A tryptophan on a loop, flanked by glycines and acidic residues, is the landmark of this site on the head-tail adaptor protein from Thermoactinomyces. The binder is an antibody Fv, and in the starting model its heavy and light chains close around that ring.

Target sequence: MAWIPMKDKIKITKLEGIDGWGEPIWGESREVKGRISEQTRIVLNQNGEEVSSRYTLYVSPKEVIRYGDKIEFTDSSGLTISGEPLSIKAIKDYGGKVILRKVSLR

Starting binder: VH: QVQLQQPGAELVKPGASVKLSCKASGYQFMFAVYNWVKQRPGQGLEWIGNILHDWGLTNYNERFKSKATLTVDTSSSTAYMQLSSLTSDDSAVYYCARLNGHEKYSGYWGQGTLVTVSA VL: EIVMTQAAPSVPVTPGESVSISCRSSKSVLDKKNKNRIYWFLQRPGQSPQLLIYRQSNRASGVPDRFSGSGSGTAFTLRISRVEAEDVGVYYCLQTLDKPATFGAGTKLELK

Backbone model:
């Protein structure tokens, strides 16, 4: 796989829990570097449902991203985007080594 | 806008079970929680429990743990509450309610289902 | 279980007056981010409850700015400036910090 520039800033906030009514309780935030692709796609979510995705993020496979985490970044038009993972996938090289984490967003 | 649709009424006999539905329509975030709330005639609100849309994780008020069973059908965006072994004490309006997780907070409530337990 | 107490079962009010509705928790409802997990709902006659205030002081979408929430310690207040006829109903506080989530018994706002 060709080298991918990883210069986009992405803020990830851990979901620590859910209060008694279902509002998120947010944990620590961190900034990571990655690549943002702004191409609309249909993806399958955790439940196997087809959903529309407008953003795809590629980050280091060392980054721990879980369903329910909050993901924030600025898109190419300057809009601040805040969303949650629709799909989290591994990207592997020829030998089966995971080389990227691929995260689809609404 | 998210809308929550509940049937208006259910008439049931003592000892039976009933399965109440709450159908969500409109745009939905993957991370959403359905709350169920009981209100007896002329009385206040009582939290029964909730269920996460995508994970099916449940939280119950202990007072309802043997009475209520919460499920979700993600393909139809419908939450369900089954009430078992019905008695006259179960006659009430049952609401479903949820928040949209990552957006500006809007509380959405269904119109409620009136359950009447009568012989 | 955290008990929520609304000491006044009803409050009569003249249209145009400002009123406060009180709620007290039996324990702290402060989360790890120093936010009080207190919600306020209005249930108008014959209707479903409507969210007014979340996390003590934040107005829900579409709620007029004459509604405001505040709190100190375990005491919480919903203030309604210049009450209107549409404000009639029962007001409930809710704590969501601990399971089970618990409502106050409600305070009925009545026009004189």
């Amino acid at each position: 796989m060709a080298w991918i520039p990883m210069k986009d800033k992405i803020k990830i906030t851990k979901l620590e829990g859910i209060d008694g009514w279902g509002e998120p309780i947010w944990g620590e935030s961190r900034e990571v570097k990655g690549r943002i692709s702004e191409q609309t796609r249909i993806v399958l979510n955790q439940n196997g449902e087809e959903v529309s995705s407008r953003y795809t993020l590629y980050v280091s496979p060392k980054e721990v991203i879980r369903y329910g985490d909050k993901i924030e970044f600025t898109d190419s038009s300057g809009l601040t985007i805040s969303g949650e993972p629709l799909s989290i996938k591994a990207i592997k090289d020829y030998g089966g080594k995971v080389i990227l984490r691929k995260v689809s967003l609404r | 806008q998210v809308q929550l649709q509940q049937p208006g009424a259910e008439l049931v006999k003592p000892g039976a079970s009933v399965k109440l539905s709450c159908k969500a329509s409109g745009y939905q975030f993957m991370f959403a929680v359905y709350n169920w709330v009981k209100q007896r005639p002329g009385q206040g609100l009582e939290w029964i429990g909730n269920i996460l849309h995508d994970w099916g994780l449940t939280n119950y008020n202990e007072r309802f743990k043997s009475k209520a069973t919460l499920t979700v059908d993600t393909s139809s965006s419908t939450a369900y509450m089954q009430l078992s072994s019905l008695t006259s004490d179960d006659s009430a309006v049952y609401y479903c309610a949820r928040l949209n997780g990552h957006e500006k907070y809007s509380g959405y409530w269904g119109q409620g289902t009136l359950v009447t337990v009568s012989a | 279980e955290i008990v929520m107490t609304q000491a006044a079962p009803s409050v009569p009010v003249t249209p145009g007056e400002s009123v406060s509705i009180s709620c007290r928790s039996s324990k702290s409802v402060l989360d790890k981010k120093n936010k009080n997990r207190i919600y306020w709902f209005l249930q108008r006659p014959g209707q479903s409850p409507q969210l007014l205030i979340y996390r003590q002081s934040n107005r829900a979408s579409g709620v007029p700015d004459r509604f405001s929430g505040s709190g100190s310690g375990t005491a919480f207040t919903l203030r309604i400036s210049r009450v209107e006829a549409e404000d009639v109903g029962v007001y409930y506080c809710l704590q969501t910090l601990d399971k089970p989530a618990t409502f106050g018994a409600g305070t009925k706002l009545e026009l004189k």

All structures and effects on binding here come from computation, not experiment. Numbering runs sequentially along each chain. Each design is made from, and compared with, the best design so far, initially the starting binder.

## Design 1

Heavy-chain D54 only grazes the target's Q46 and N47, and light-chain A101 grazes target G20. Do D54Y and A101P together make a weaker binder?

No, a stronger one is predicted, and both edits are carried forward. Y54 rests against Q46 and makes a backbone hydrogen bond to N47, while P101 meets G20 and the landmark W21. Closer packing may help, but this design cannot apportion the credit.

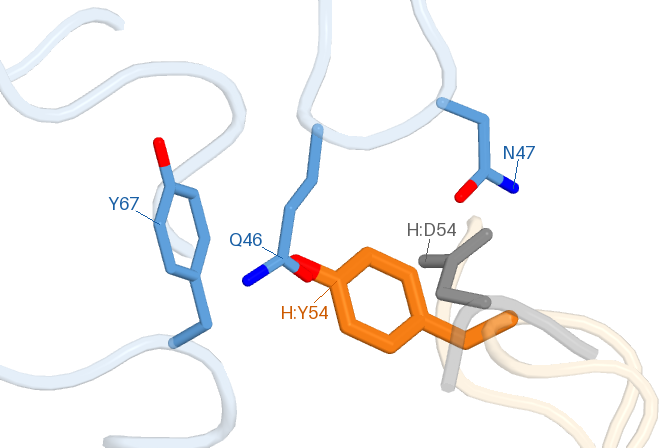
Heavy-chain D54Y beside target Q46, N47 and Y67, with the old side chain gray, the new one orange and target residues blue. In every panel, a dashed line is a polar contact in that particular model; a bond that most other predictions lack is treated as absent in the text.

## Design 2

Heavy-chain L52 brushes target I18. Light-chain T96 hydrogen-bonds to target D19, pairs backbones with G20 and lies against W21. What is the verdict on L52I with T96I: tighter, looser or the same?

Much looser, by prediction, and no reliable bound arrangement emerges. Isoleucine lacks threonine's hydroxyl and may crowd the W21 loop, though either edit could be responsible.

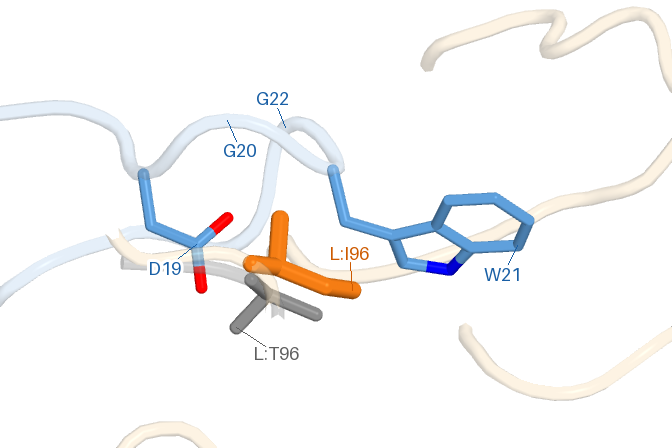
Light-chain T96I, laid onto the earlier pose, with target D19, G20, W21 and G22.

## Design 3

Heavy-chain F31 lies against target L15 and I18, and light-chain L94 against W21. Do F31Y and L94F reduce binding?

No, predicted binding holds, and neither edit is kept. Y31 sits against target E84 and L86 instead. F94 still touches W21, while light-chain F103 no longer does, so the pair seems to trade one set of contacts for another.

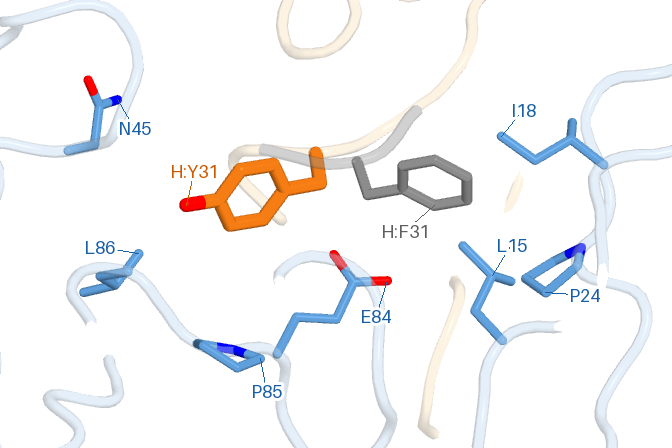
Heavy-chain F31Y with target L15, I18, E84, L86 and their neighbours.

## Design 4

Light-chain R55 forms a salt bridge with target E23. Does R55A weaken the binder?

No, computed binding is essentially unchanged, and arginine stays. Alanine makes no lasting target contact, and light-chain R37 and Y39 also lose their polar links to E23. Those links apparently add little overall, perhaps because water competes well for the glutamate.

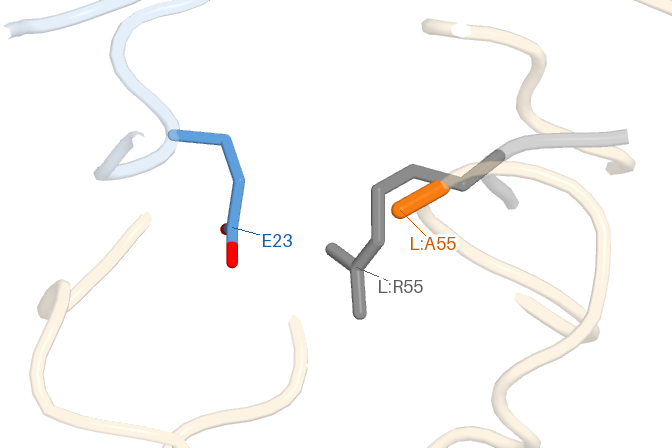
Light-chain R55A near target E23.

## Design 5

Heavy-chain N35 touches target W21 and hydrogen-bonds to its backbone. Is binding tighter, looser or the same with N35R?

Looser, in the model. Arginine keeps both interactions and adds a salt bridge to target E23, but light-chain R37 loses its own bridge there and heavy-chain L99 comes away from W21. The long, charged side chain probably disturbs the pocket around the tryptophan.

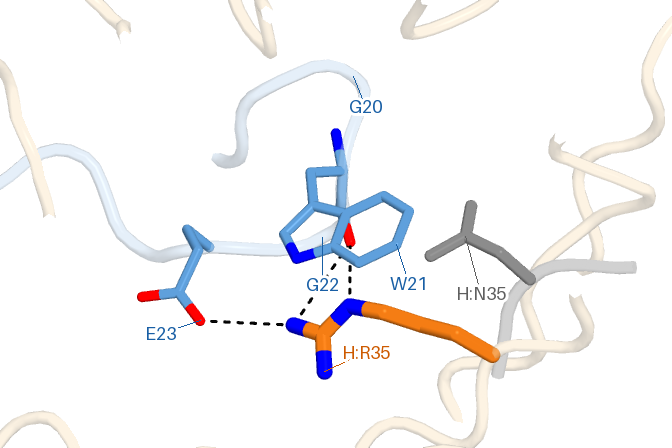
Heavy-chain N35R with target G20, W21, G22 and E23.

## Design 6

Heavy-chain Y54 rests on target Q46 and makes a backbone hydrogen bond to N47. Does Y54L reduce binding?

No, binding is expected to hold, and tyrosine is retained. Leucine still covers Q46 but lacks the bond to N47, suggesting that neither that bond nor an aromatic ring is essential in this setting.

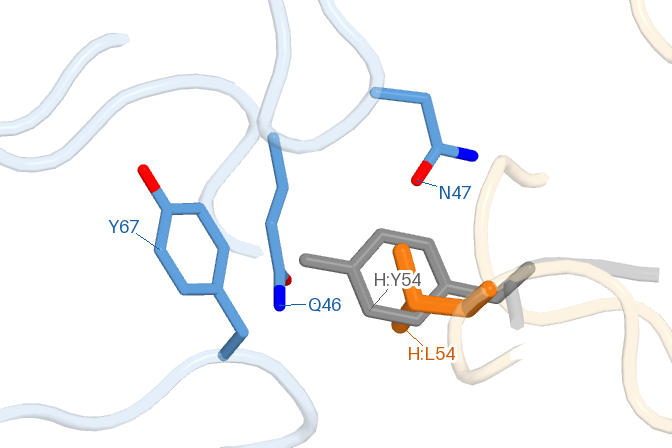
Heavy-chain Y54L beside target Q46, N47 and Y67.

## Design 7

Light-chain Y39 touches and hydrogen-bonds to target E23, while light-chain T96 holds D19, G20 and W21. Do Y39Q and T96F make a weaker binder?

Yes, a far weaker one is predicted, with no dependable placement on the target. Phenylalanine may be too bulky beside the loop, but its effect cannot be separated from the loss of the tyrosine.

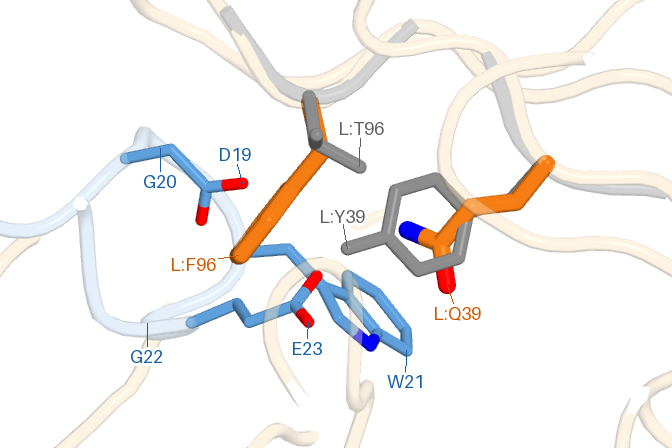
Light-chain T96F and Y39Q, laid onto the earlier pose, with target residues D19 through E23.

## Design 8

Heavy-chain Y54 still contacts target Q46 and N47. What is the verdict on Y54V: tighter, looser or the same?

About the same, as computed, so tyrosine remains. Valine hardly reaches Q46. With tyrosine, leucine and valine all comparable, the position seems to need little more than an uncharged side chain at this stage.

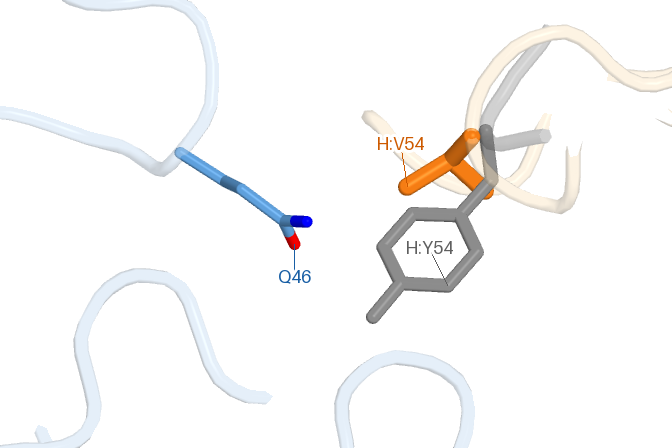
Heavy-chain Y54V near target Q46, with the old binder laid onto the new pose.

## Design 9

Light-chain P101 sits against target G20 and W21. Does reverting it with P101A reduce binding?

No, modelled binding holds, although alanine only skims W21. Proline stays, but this variant differs from the start only by heavy-chain D54Y, so that edit probably supplies the gain in design 1. Removing a negative charge near an acidic target surface would fit all the replacements tried there.

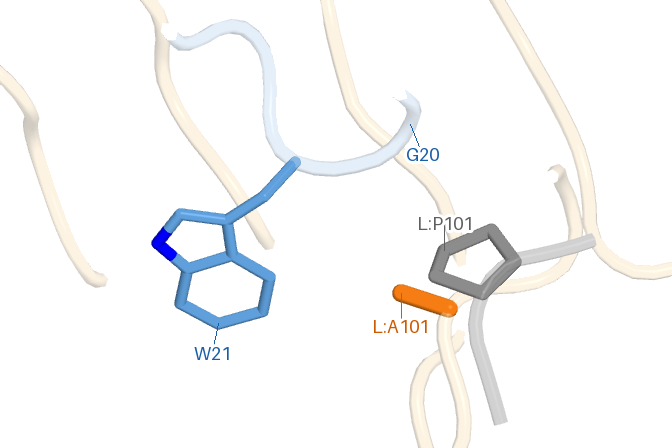
Light-chain P101A beside target G20 and W21.

## Design 10

Heavy-chain Y105, in CDR-H3, lies against target E23. Does Y105L make a weaker binder?

No, the prediction is a stronger one, and this becomes the best design so far. Leucine also touches E23. Elsewhere, heavy-chain Y54 loses its bond to N47, light-chain K33 loses a salt bridge to target E28, and heavy-chain E103 approaches the like-charged target E72. These contacts do not explain the gain.

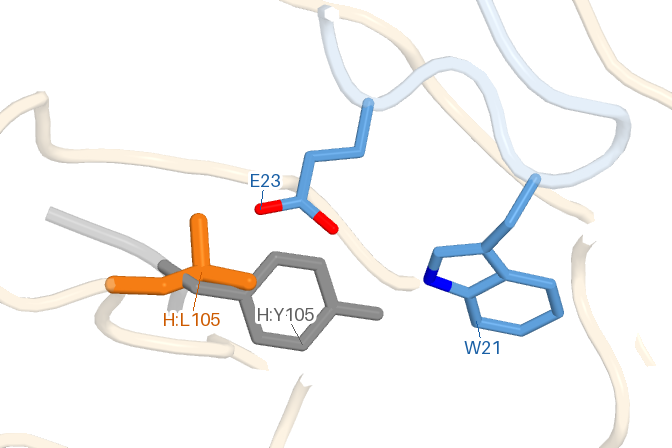
Heavy-chain Y105L with target W21 and E23.

## Design 11

Light-chain R37 forms salt bridges with target D19 and E23, hydrogen-bonds to the P24 backbone and leans on D19 and I25. Does R37Y leave binding tighter, looser or the same?

Looser, according to the model. Tyrosine preserves the packing but none of the polar links, and a new bond from light-chain Y39 to D19 does not compensate. Since the E23 bridge disappears harmlessly in design 4, the links to D19 and P24 may matter more.

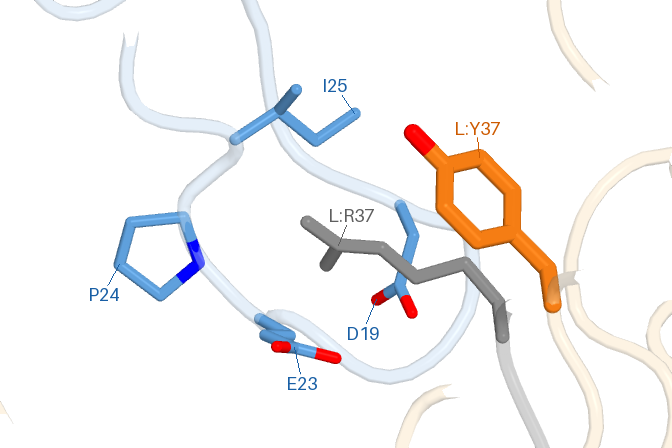
Light-chain R37Y with target D19, E23, P24 and I25.

## Design 12

Light-chain T96 hydrogen-bonds to target D19 and the G20 backbone, and touches W21. Does T96N alone reduce binding?

Yes, predicted binding falls sharply. Asparagine still bonds to D19 and touches W21, but the backbone pairing with G20 is gone, and light-chain R37 no longer leans on D19. Polarity alone seems insufficient; threonine's compact shape probably lets the two backbones meet.

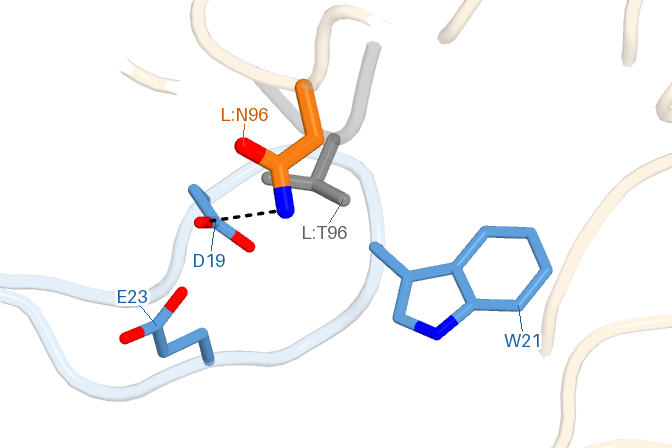
Light-chain T96N with target D19, W21 and E23.

## Design 13

Heavy-chain Y27, in CDR-H1, rests against target R106. Does Y27I weaken the binder?

Yes, it is predicted to be weaker. Isoleucine makes no persistent contact with the target. An aromatic face suits arginine's flat, charged end, so that loss may contribute, though the tyrosine could also support the shape of its own loop.

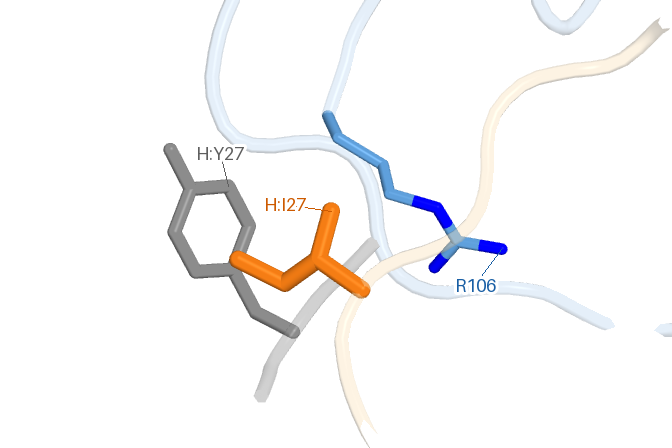
Heavy-chain Y27I near target R106.

## Design 14

Heavy-chain H53 hydrogen-bonds to target E49 and, through backbone, to N47. What is the verdict on H53V: tighter, looser or the same?

Tighter, by prediction, and the edit is carried forward. Valine scarcely touches N47, but neighbouring Y54 regains its backbone bond to N47 and now meets target E84. The smaller residue probably lets CDR-H2 settle more closely. Heavy-chain Y27 leaves R106, so that contact is not indispensable.

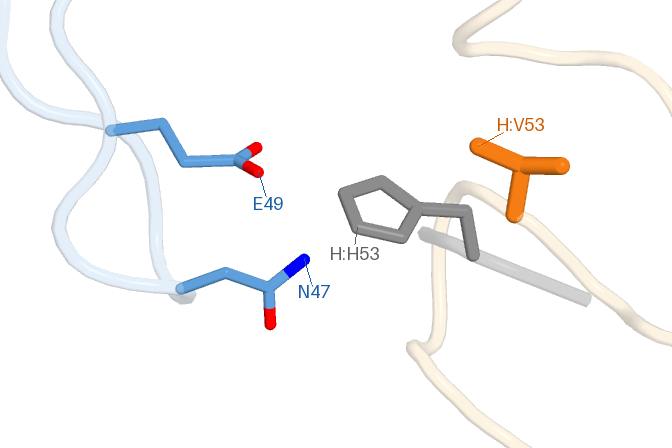
Heavy-chain H53V with target N47 and E49.

## Design 15

Light-chain T96 keeps its bonds to target D19 and G20 and its contact with W21. Does T96K reduce binding?

Yes, computed binding drops steeply, and the antibody docks differently. Lysine touches W21 and forms a salt bridge with target E23, but the D19 and G20 bonds vanish. Every replacement tried here is larger than threonine, which suggests a space with little room to spare.

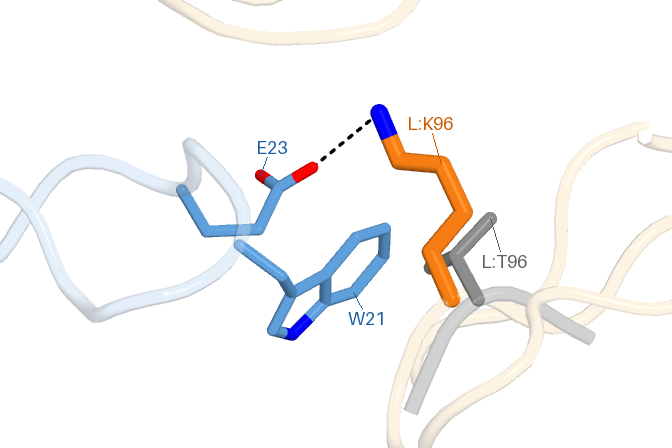
Light-chain T96K with target W21 and E23, the old binder laid onto the new pose.

## Design 16

Heavy-chain N50 hydrogen-bonds to the target's G20 backbone. Heavy-chain Y54 now lies against target Y67, G68 and E84, with hydrogen bonds involving backbone at Q46, N47, G68 and P85. Do N50D and Y54V make a weaker binder?

Yes, a much weaker one is expected, and the model finds no convincing complex. Aspartate cannot donate asparagine's side-chain hydrogen bond and brings negative charge near target D19. Valine is tolerated in design 8, but tyrosine has since gained contacts, so either edit may be at fault.

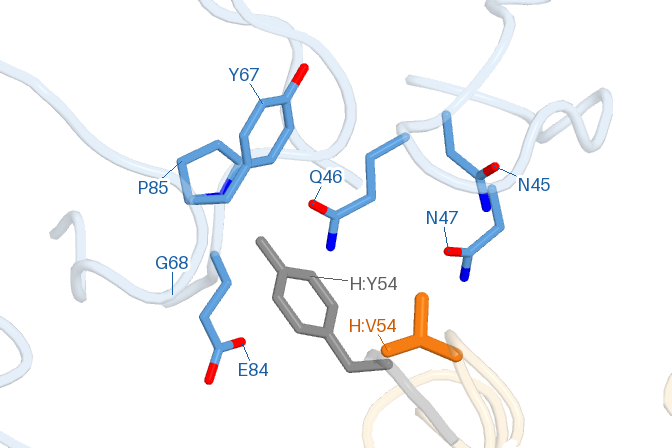
Heavy-chain Y54V, laid onto the earlier pose, with target Q46, N47, Y67, G68, E84, P85 and nearby N45.

## Design 17

Light-chain K32 touches target E16 and hydrogen-bonds to its backbone. Is binding tighter, looser or the same with K32I?

About the same, as modelled, and lysine stays. Isoleucine keeps the contact without the hydrogen bond, suggesting that neither the bond nor the positive charge contributes much.

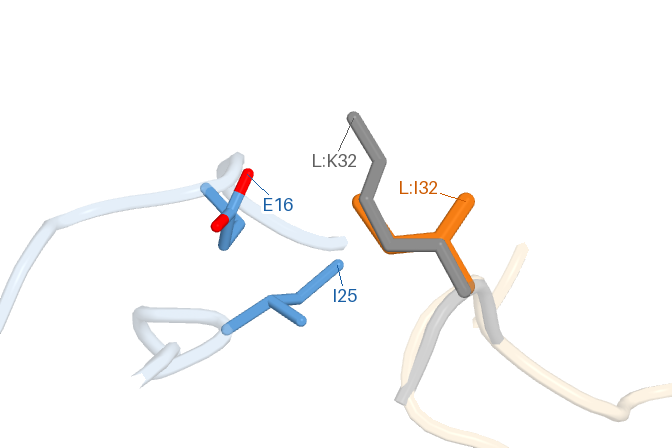
Light-chain K32I with target E16 and I25.

## Design 18

Light-chain K32 again starts against target E16, bonded to its backbone. Does K32R reduce binding?

No, predicted binding holds, and the edit is not kept. Arginine reproduces both interactions. With lysine, isoleucine and arginine performing alike, this position appears permissive.

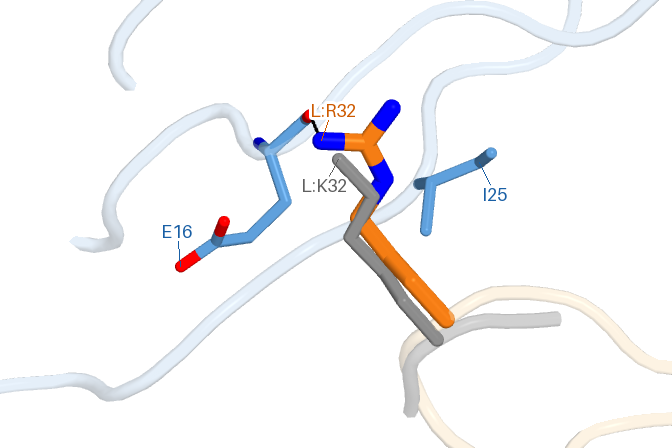
Light-chain K32R with target E16 and I25.

## What the target wants

The best overall is design 14, carrying heavy-chain H53V, D54Y and Y105L and light-chain A101P. It is predicted to bind far better than the start, with a confidently modelled interface.

Final binder: VH: QVQLQQPGAELVKPGASVKLSCKASGYQFMFAVYNWVKQRPGQGLEWIGNILVYWGLTNYNERFKSKATLTVDTSSSTAYMQLSSLTSDDSAVYYCARLNGHEKLSGYWGQGTLVTVSA VL: EIVMTQAAPSVPVTPGESVSISCRSSKSVLDKKNKNRIYWFLQRPGQSPQLLIYRQSNRASGVPDRFSGSGSGTAFTLRISRVEAEDVGVYYCLQTLDKPPTFGAGTKLELK

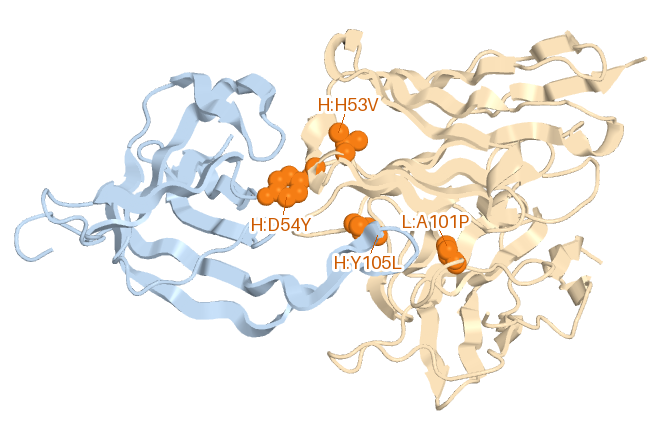
The whole final complex, target pale blue and binder pale orange, with side chains that differ from the start as orange spheres.

The predictions favor enclosing target W21 between the chains. Heavy-chain V37, W47, L99 and W109 and light-chain Y39, L94, P101 and F103 provide a largely nonpolar lining. Compact polar residues hold the loop's backbone: light-chain T96, the most sensitive position tested, and heavy-chain N35 and N50, though N50 is never changed alone. Light-chain position 37 favors arginine, which reaches target D19, P24 and E23.

Elsewhere in the heavy chain, the predictions favor tyrosine at 27, valine over histidine at 53, an uncharged residue at 54, where tyrosine ends up against target Y67, G68 and E84, and leucine over tyrosine at 105. Light-chain positions 32, 55 and 101 tolerate the changes tried.

They argue against larger side chains at light-chain 96 or heavy-chain 35, and against aspartate at heavy-chain 54. A new salt bridge to E23 is not worth disturbing the fit around W21.